User: What is the target, and where does the binder sit?

Reply: It is a DUF6711 family protein from Paenibacillus, possibly just one domain. The binder, a nanobody, covers a helix face and the neighbouring loop and strands. All structures and outcomes here are computed, with no experiment behind them.

User: Here are the sequences, each numbered sequentially, without antibody numbering.

Target: MISINGNTLPSPTTYKVSIQDLSKGERNVNGLLLLERIATKRKIDLGWKMLTQAQFATILTLVSAVFFEVEYQDPQAGRKTGTFYAGDRTAPALFYTNGVVQYSEVSFSIIER

Starting nanobody: QVQLQESGGGLVQPGGSLRLSCAASGDIFRILFAGWYRQAPGHQRELVAVKDIFGREAYTESVKGRFTISRDNARKMVYLQMNSLKPEDTAVYYCNAIVPERRGGRLQPGEYWGQGTQVTVSS

I'm worried that binder edits L32N, P100R and Q108D might wreck binding. Should I be?

Reply: Yes, predicted binding is far worse than at the start. L32 in CDR1 lies against target A57 and L60, while in CDR3, P100 meets target T61 and Q108 grazes it. Polar and charged replacements may suit this largely nonpolar helix face poorly, but the variant has no reliable pose to show why.

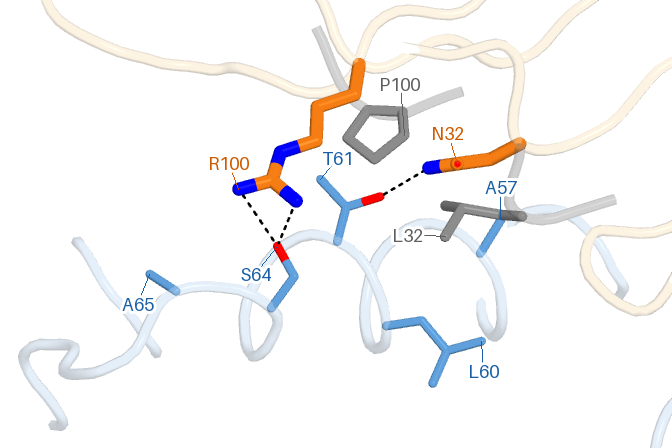
P100R and L32N near target A57, L60 and T61, with old side chains gray, new ones orange and target residues blue. Dashes in these pictures mark polar contacts in a single prediction; the text counts only contacts that most of the models share.

User: Does R56Q improve on the starting design?

Reply: Yes, predicted binding improves, making this the current lead. In CDR2, arginine hydrogen-bonds to the backbone of target A91. Glutamine bonds to the target's P92 backbone instead and keeps contact with its L94. The shorter, neutral side chain may fit this loop better.

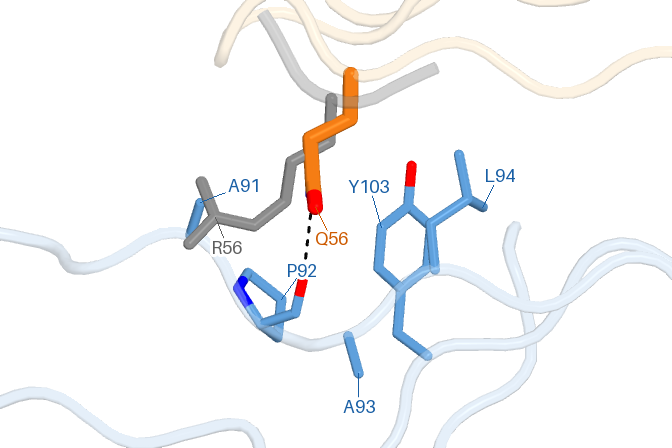
R56Q beside target A91, P92 and L94.

User: Does a variant with F54W, I98F and P100V gain or lose affinity against the current lead?

Reply: It gains predicted affinity, and all three edits carry forward. In CDR2, W54 keeps phenylalanine's contacts with target F56, A91 and P92, adds L60, R89 and T90, and hydrogen-bonds to the R89 backbone. In CDR3, F98 extends from target Q53 to A54 and A57, while V100 still meets T61. The larger rings probably help, though the credit cannot be divided here.

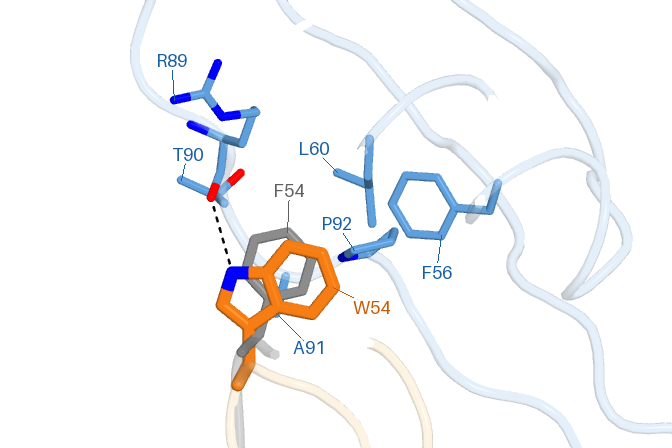
F54W among target F56, L60 and R89 to P92.

User: Pick the word for F33V, A58S and Y59F: stronger or weaker?

Reply: Much weaker, as modelled. F33 in CDR1 spans target Q53, F56, A57, L60 and Y103, whereas valine reaches only F56. Binder D52 also loses its hydrogen bond to target Y103. In CDR2, S58 meets target L94, and F59 loses a faint contact with Y96. The missing ring at 33 is the likeliest cause.

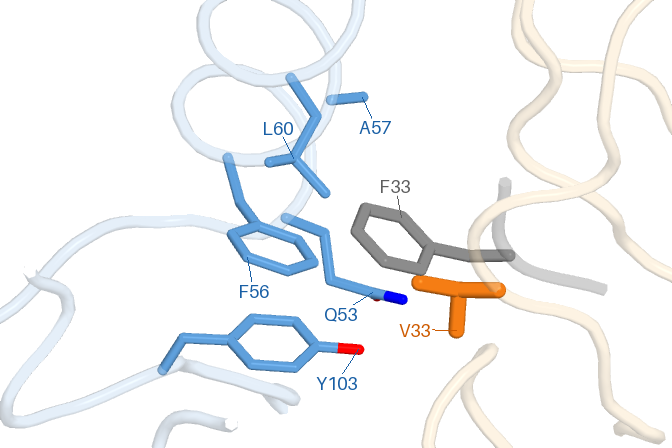
F33V near target F56, L60 and Y103.

User: Following A34V, W54F and F98I, how does the binder compare with the current lead?

Reply: It is predicted to bind worse. Binder position 34 has no stable target contact either way. F54 gives up target L60, R89 and T90, and lacks the ring NH for a backbone hydrogen bond. I98 retreats to target Q53. Both reversions shrink the contact surface, which may explain the decline.

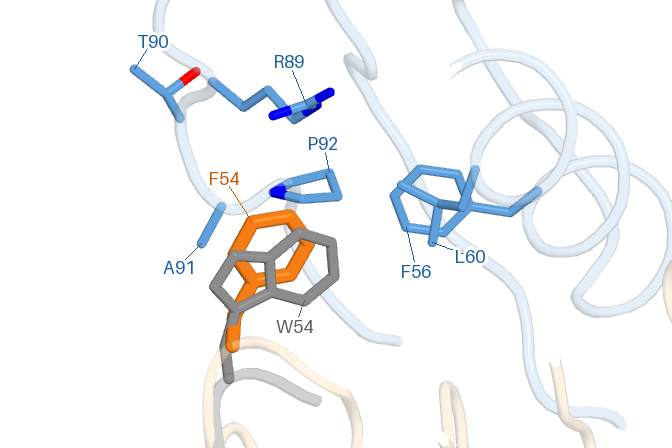
W54F beside target F56, R89 and P92.

User: Does F33N with Q56V and A58W retain less affinity than the current lead?

Reply: Yes, far less is predicted. N33 hydrogen-bonds to target Y103 but abandons the helix, and binder D52 loses its own bond to Y103. V56 cannot bond to the target's P92 backbone. W58 gains firmer contact with target L94 and Y96, apparently too little to compensate.

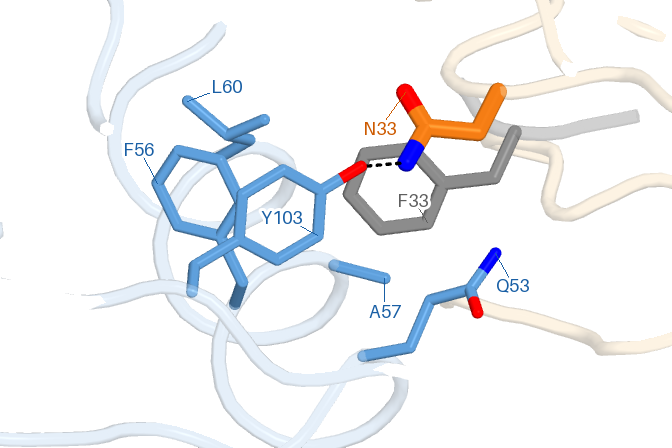
F33N near target F56, L60 and Y103.

User: Should I worry about W54Y, F98I and V100P?

Reply: Yes, binding is predicted to worsen. Y54 covers only target F56, A91 and P92, so its hydroxyl does not replace tryptophan's bond to the R89 backbone. I98 just brushes target Q53 and A57, while P100 keeps T61. The smaller side chains at 54 and 98 are plausible causes.

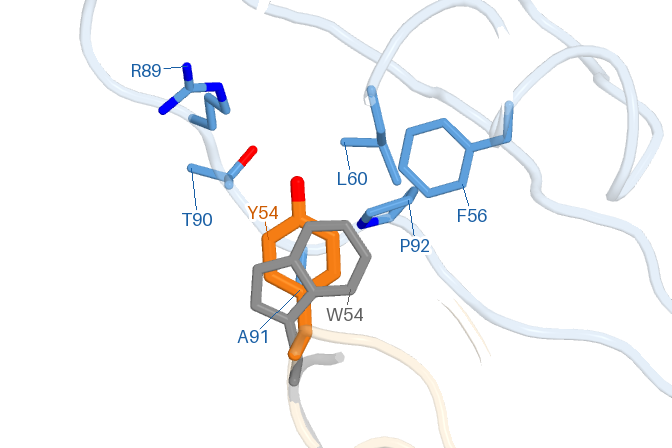
W54Y beside target F56, R89 and P92.

User: Do L32V, F98I and L107F improve on the current lead?

Reply: No, predicted binding declines sharply. V32 keeps target A57 but loses L60, I98 holds only Q53, and binder F33 slips off target F56 and L60. In CDR3, F107 adds target A65 to leucine's contact with S64, which seems a poor trade for a looser grip on the helix.

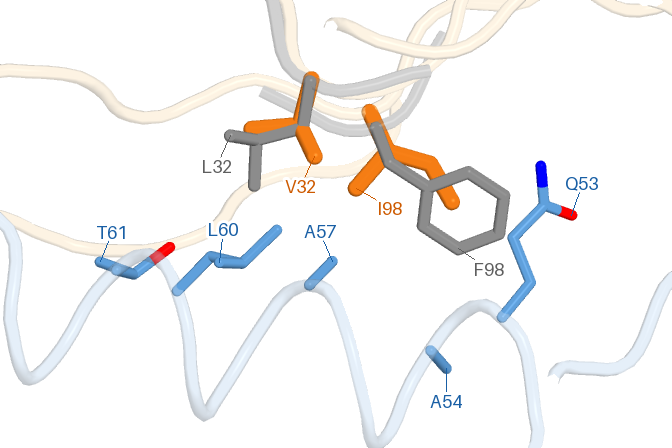
F98I and L32V along target Q53, A57 and L60.

User: Is affinity gained or lost with L32V, F33W and Y59V?

Reply: A lot is predicted to be lost. V32 again misses target L60, and W33 keeps only Q53 of phenylalanine's partners. V59, like tyrosine, merely skims target Y96. Binder W54 also loses its backbone bond to target R89. Tryptophan may be too bulky at 33, though it is not isolated here.

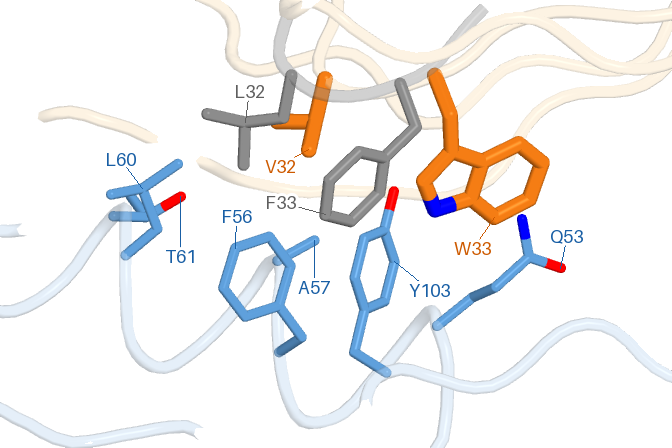
F33W and L32V near target Q53, A57 and L60.

User: Stronger or weaker with W54Y, A58G and F98I?

Reply: Far weaker in the prediction. Y54 drops target L60, R89 and T90, I98 drops A54 and A57, and G58 loses alanine's slight touch on Y96. Binder F33 also leaves target L60. Thinning the contact with helix, loop and strand together may compound the cost.

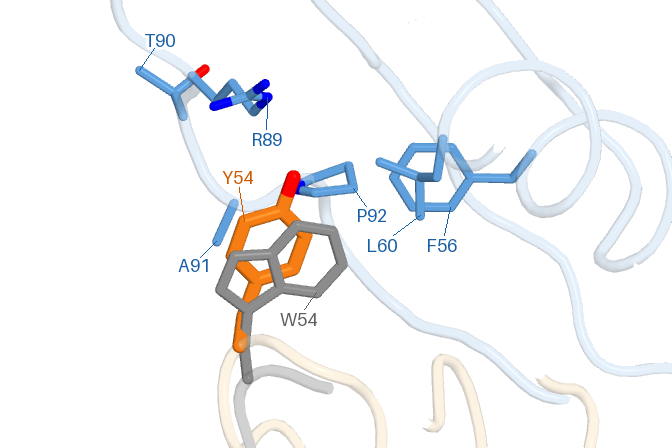
W54Y near target L60, R89 and T90.

User: How does F33V alone compare with the current lead?

Reply: It is expected to bind far worse. Valine only grazes target Q53 and Y103, leaving F56, A57 and L60, and binder W54 loses its hold on target R89. This single edit suggests that phenylalanine both fills the space between helix and strand and steadies the neighbouring CDR2 contacts.

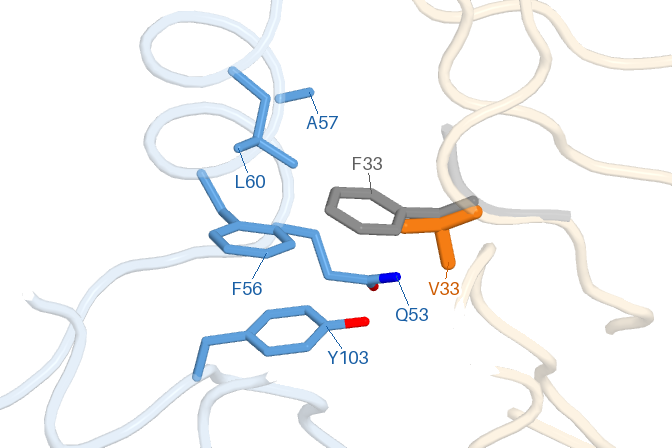
F33V with target Q53, F56 and Y103.

User: Does F98I alone retain less affinity?

Reply: Yes, it is predicted to retain less. Isoleucine keeps target Q53 but loses A54 and A57, and binder F33 loses target L60. A flat ring probably covers those small alanines better. This edit may account for part of the decline in the earlier variants containing it.

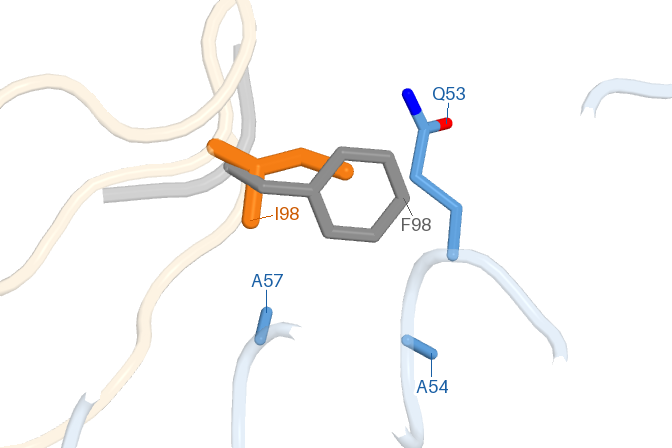
F98I beside target Q53, A54 and A57.

User: Might F33Y wreck binding?

Reply: Predicted binding does worsen, though less than with valine. Tyrosine keeps target Q53, A57 and Y103 and hydrogen-bonds to the helix backbone, but loses F56 and L60. Accommodating the hydroxyl seems to cost more in hydrophobic contact than the bonding repays.

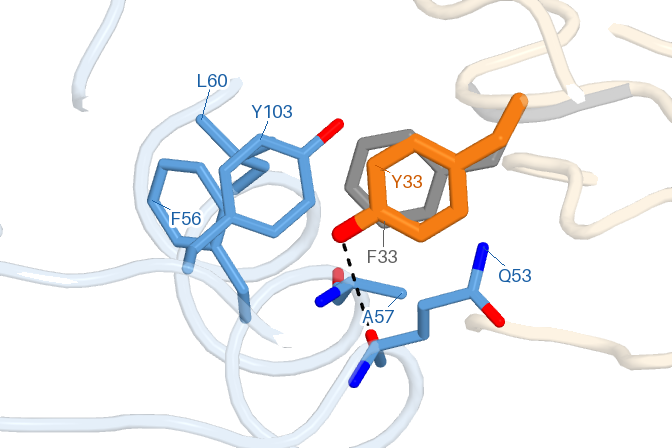
F33Y among target Q53, F56, A57 and L60.

User: Is binding improved by I53S, W54Y and A58G?

Reply: No, it declines in the prediction. Binder position 53 stays clear of the target, and G58 only brushes target L94. Y54 again lacks target L60, R89 and T90. With F98 intact this time, the result points toward tryptophan at 54, without isolating it.

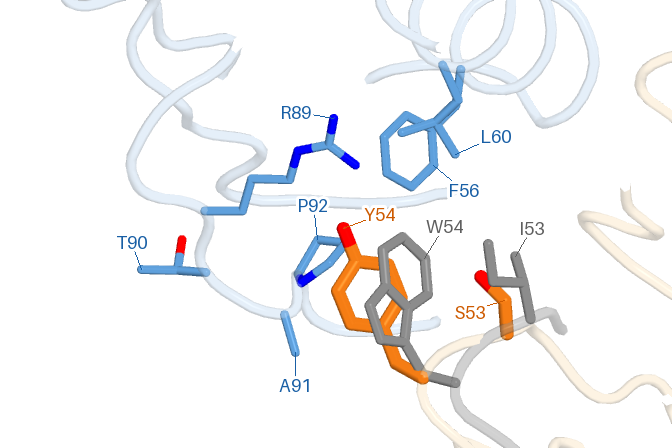
W54Y and I53S near target F56, R89 and P92.

User: Do R30H, L32W and Q56I gain or lose affinity?

Reply: They lose predicted affinity. W32 keeps target A57 and L60 and adds a hydrogen bond to T61. However, H30 in CDR1 drops a marginal contact with target S64, I56 keeps L94 but loses the P92 backbone bond, and binder W54 loses target R89 and T90. The losses on the loop probably outweigh the gain on the helix.

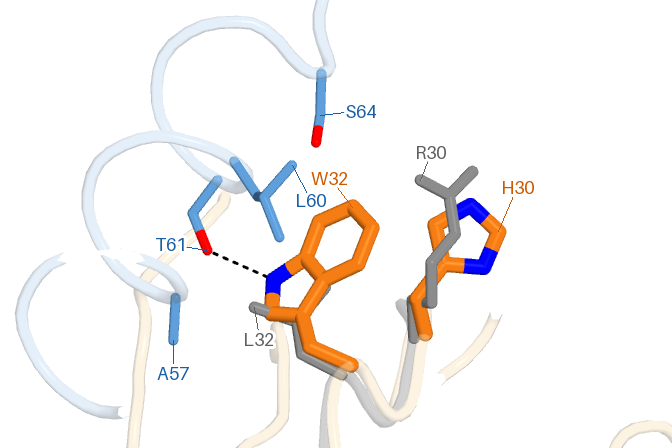
L32W and R30H near target L60, T61 and S64.

User: Which word fits D52M, Q56V and V99H, stronger or weaker?

Reply: Weaker, by a large predicted margin. In CDR2, M52 touches target F56, P92 and Y103 but forfeits aspartate's hydrogen bond to Y103. V56 loses the bond to target P92, binder W54 loses its bond to target R89, and H99 drops valine's light touch on T61. Nonpolar contact appears not to replace these polar links.

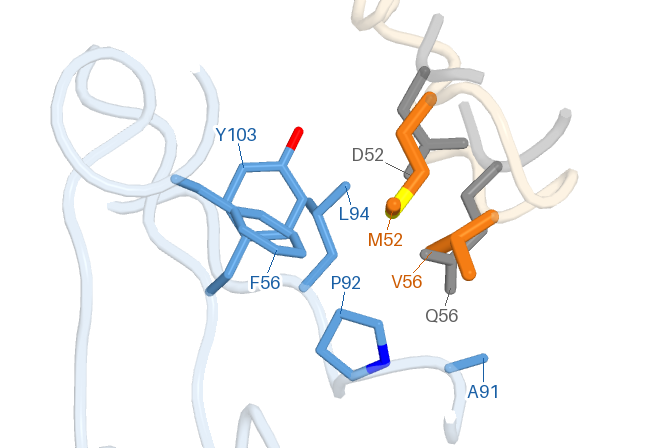
D52M and Q56V near target P92 and Y103.

User: After L32N, F33I and D52G, how does binding compare?

Reply: It is computed to be worse than the current lead's. N32 stays against target L60 and hydrogen-bonds to T61 and the A57 backbone. I33 loses target F56 and L60, and G52 leaves Y103. New hydrogen bonds from binder R30 to target L60 and S64 may help explain why the drop is milder than with F33V.

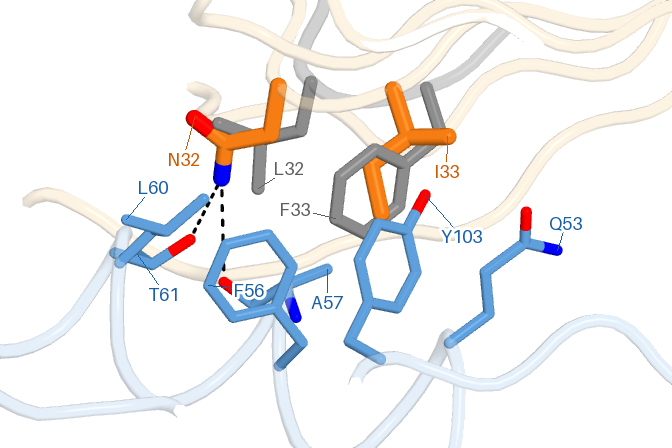
F33I and L32N near target A57, L60 and T61.

User: Does a variant with A58L, V100T and Q108H retain less affinity?

Reply: No, it is predicted to hold more and becomes the current lead. Where alanine hardly reaches, L58 lies across target L94, F95 and Y96, and framework L47 gains a backbone hydrogen bond to Y96. T100, similar in shape to valine, keeps target T61 and adds a hydrogen bond to it. H108, like glutamine, only grazes T61. The edits at 58 and 100 are the likelier contributors, though neither is isolated.

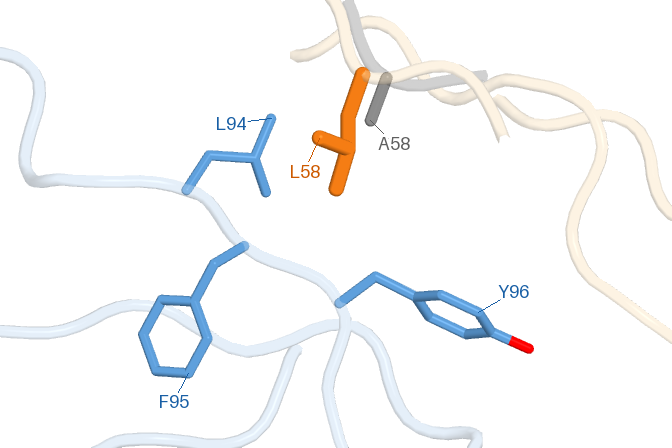
A58L against target L94, F95 and Y96.

User: Which design is best overall?

Reply: That one, combining F54W, R56Q, A58L, I98F, P100T and Q108H. Its interface is confidently modelled, and its predicted binding is far better than the starting design's.

Final nanobody: QVQLQESGGGLVQPGGSLRLSCAASGDIFRILFAGWYRQAPGHQRELVAVKDIWGQELYTESVKGRFTISRDNARKMVYLQMNSLKPEDTAVYYCNAFVTERRGGRLHPGEYWGQGTQVTVSS

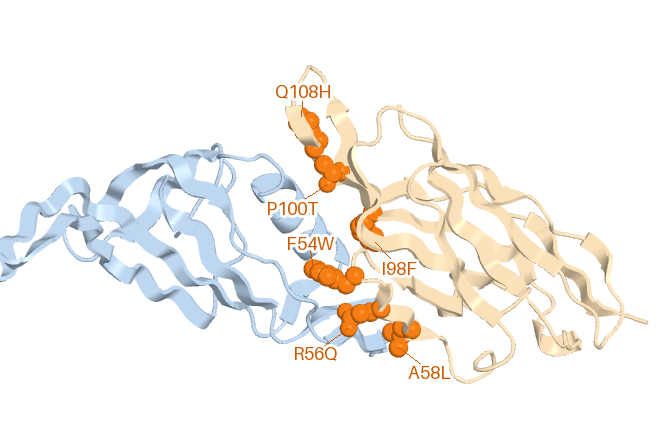
The final complex, with the target pale blue, the binder pale orange and side chains that differ from the start as orange spheres.

User: What does this target want from a binder?

Reply: The predictions favor hydrophobic cover of the helix. The clearest evidence is for phenylalanine at binder 33, reaching target F56, L60 and Y103, and at binder 98, over target Q53, A54 and A57. Leucine at binder 32 sits alongside them.

At the target's loop and strands, they favor well-placed hydrogen bonds: binder Q56 to the P92 backbone, W54 to the R89 backbone and D52 to Y103. They also favor leucine at binder 58 across target L94 to Y96, and threonine at binder 100 against target T61. Apart from Q56, these preferences rest on combined edits.

They argue against replacing binder F33, even with another aromatic, shrinking binder 54 or 98, making binder 52 or 56 nonpolar, and buying new hydrogen bonds at the expense of contact with target F56 and L60.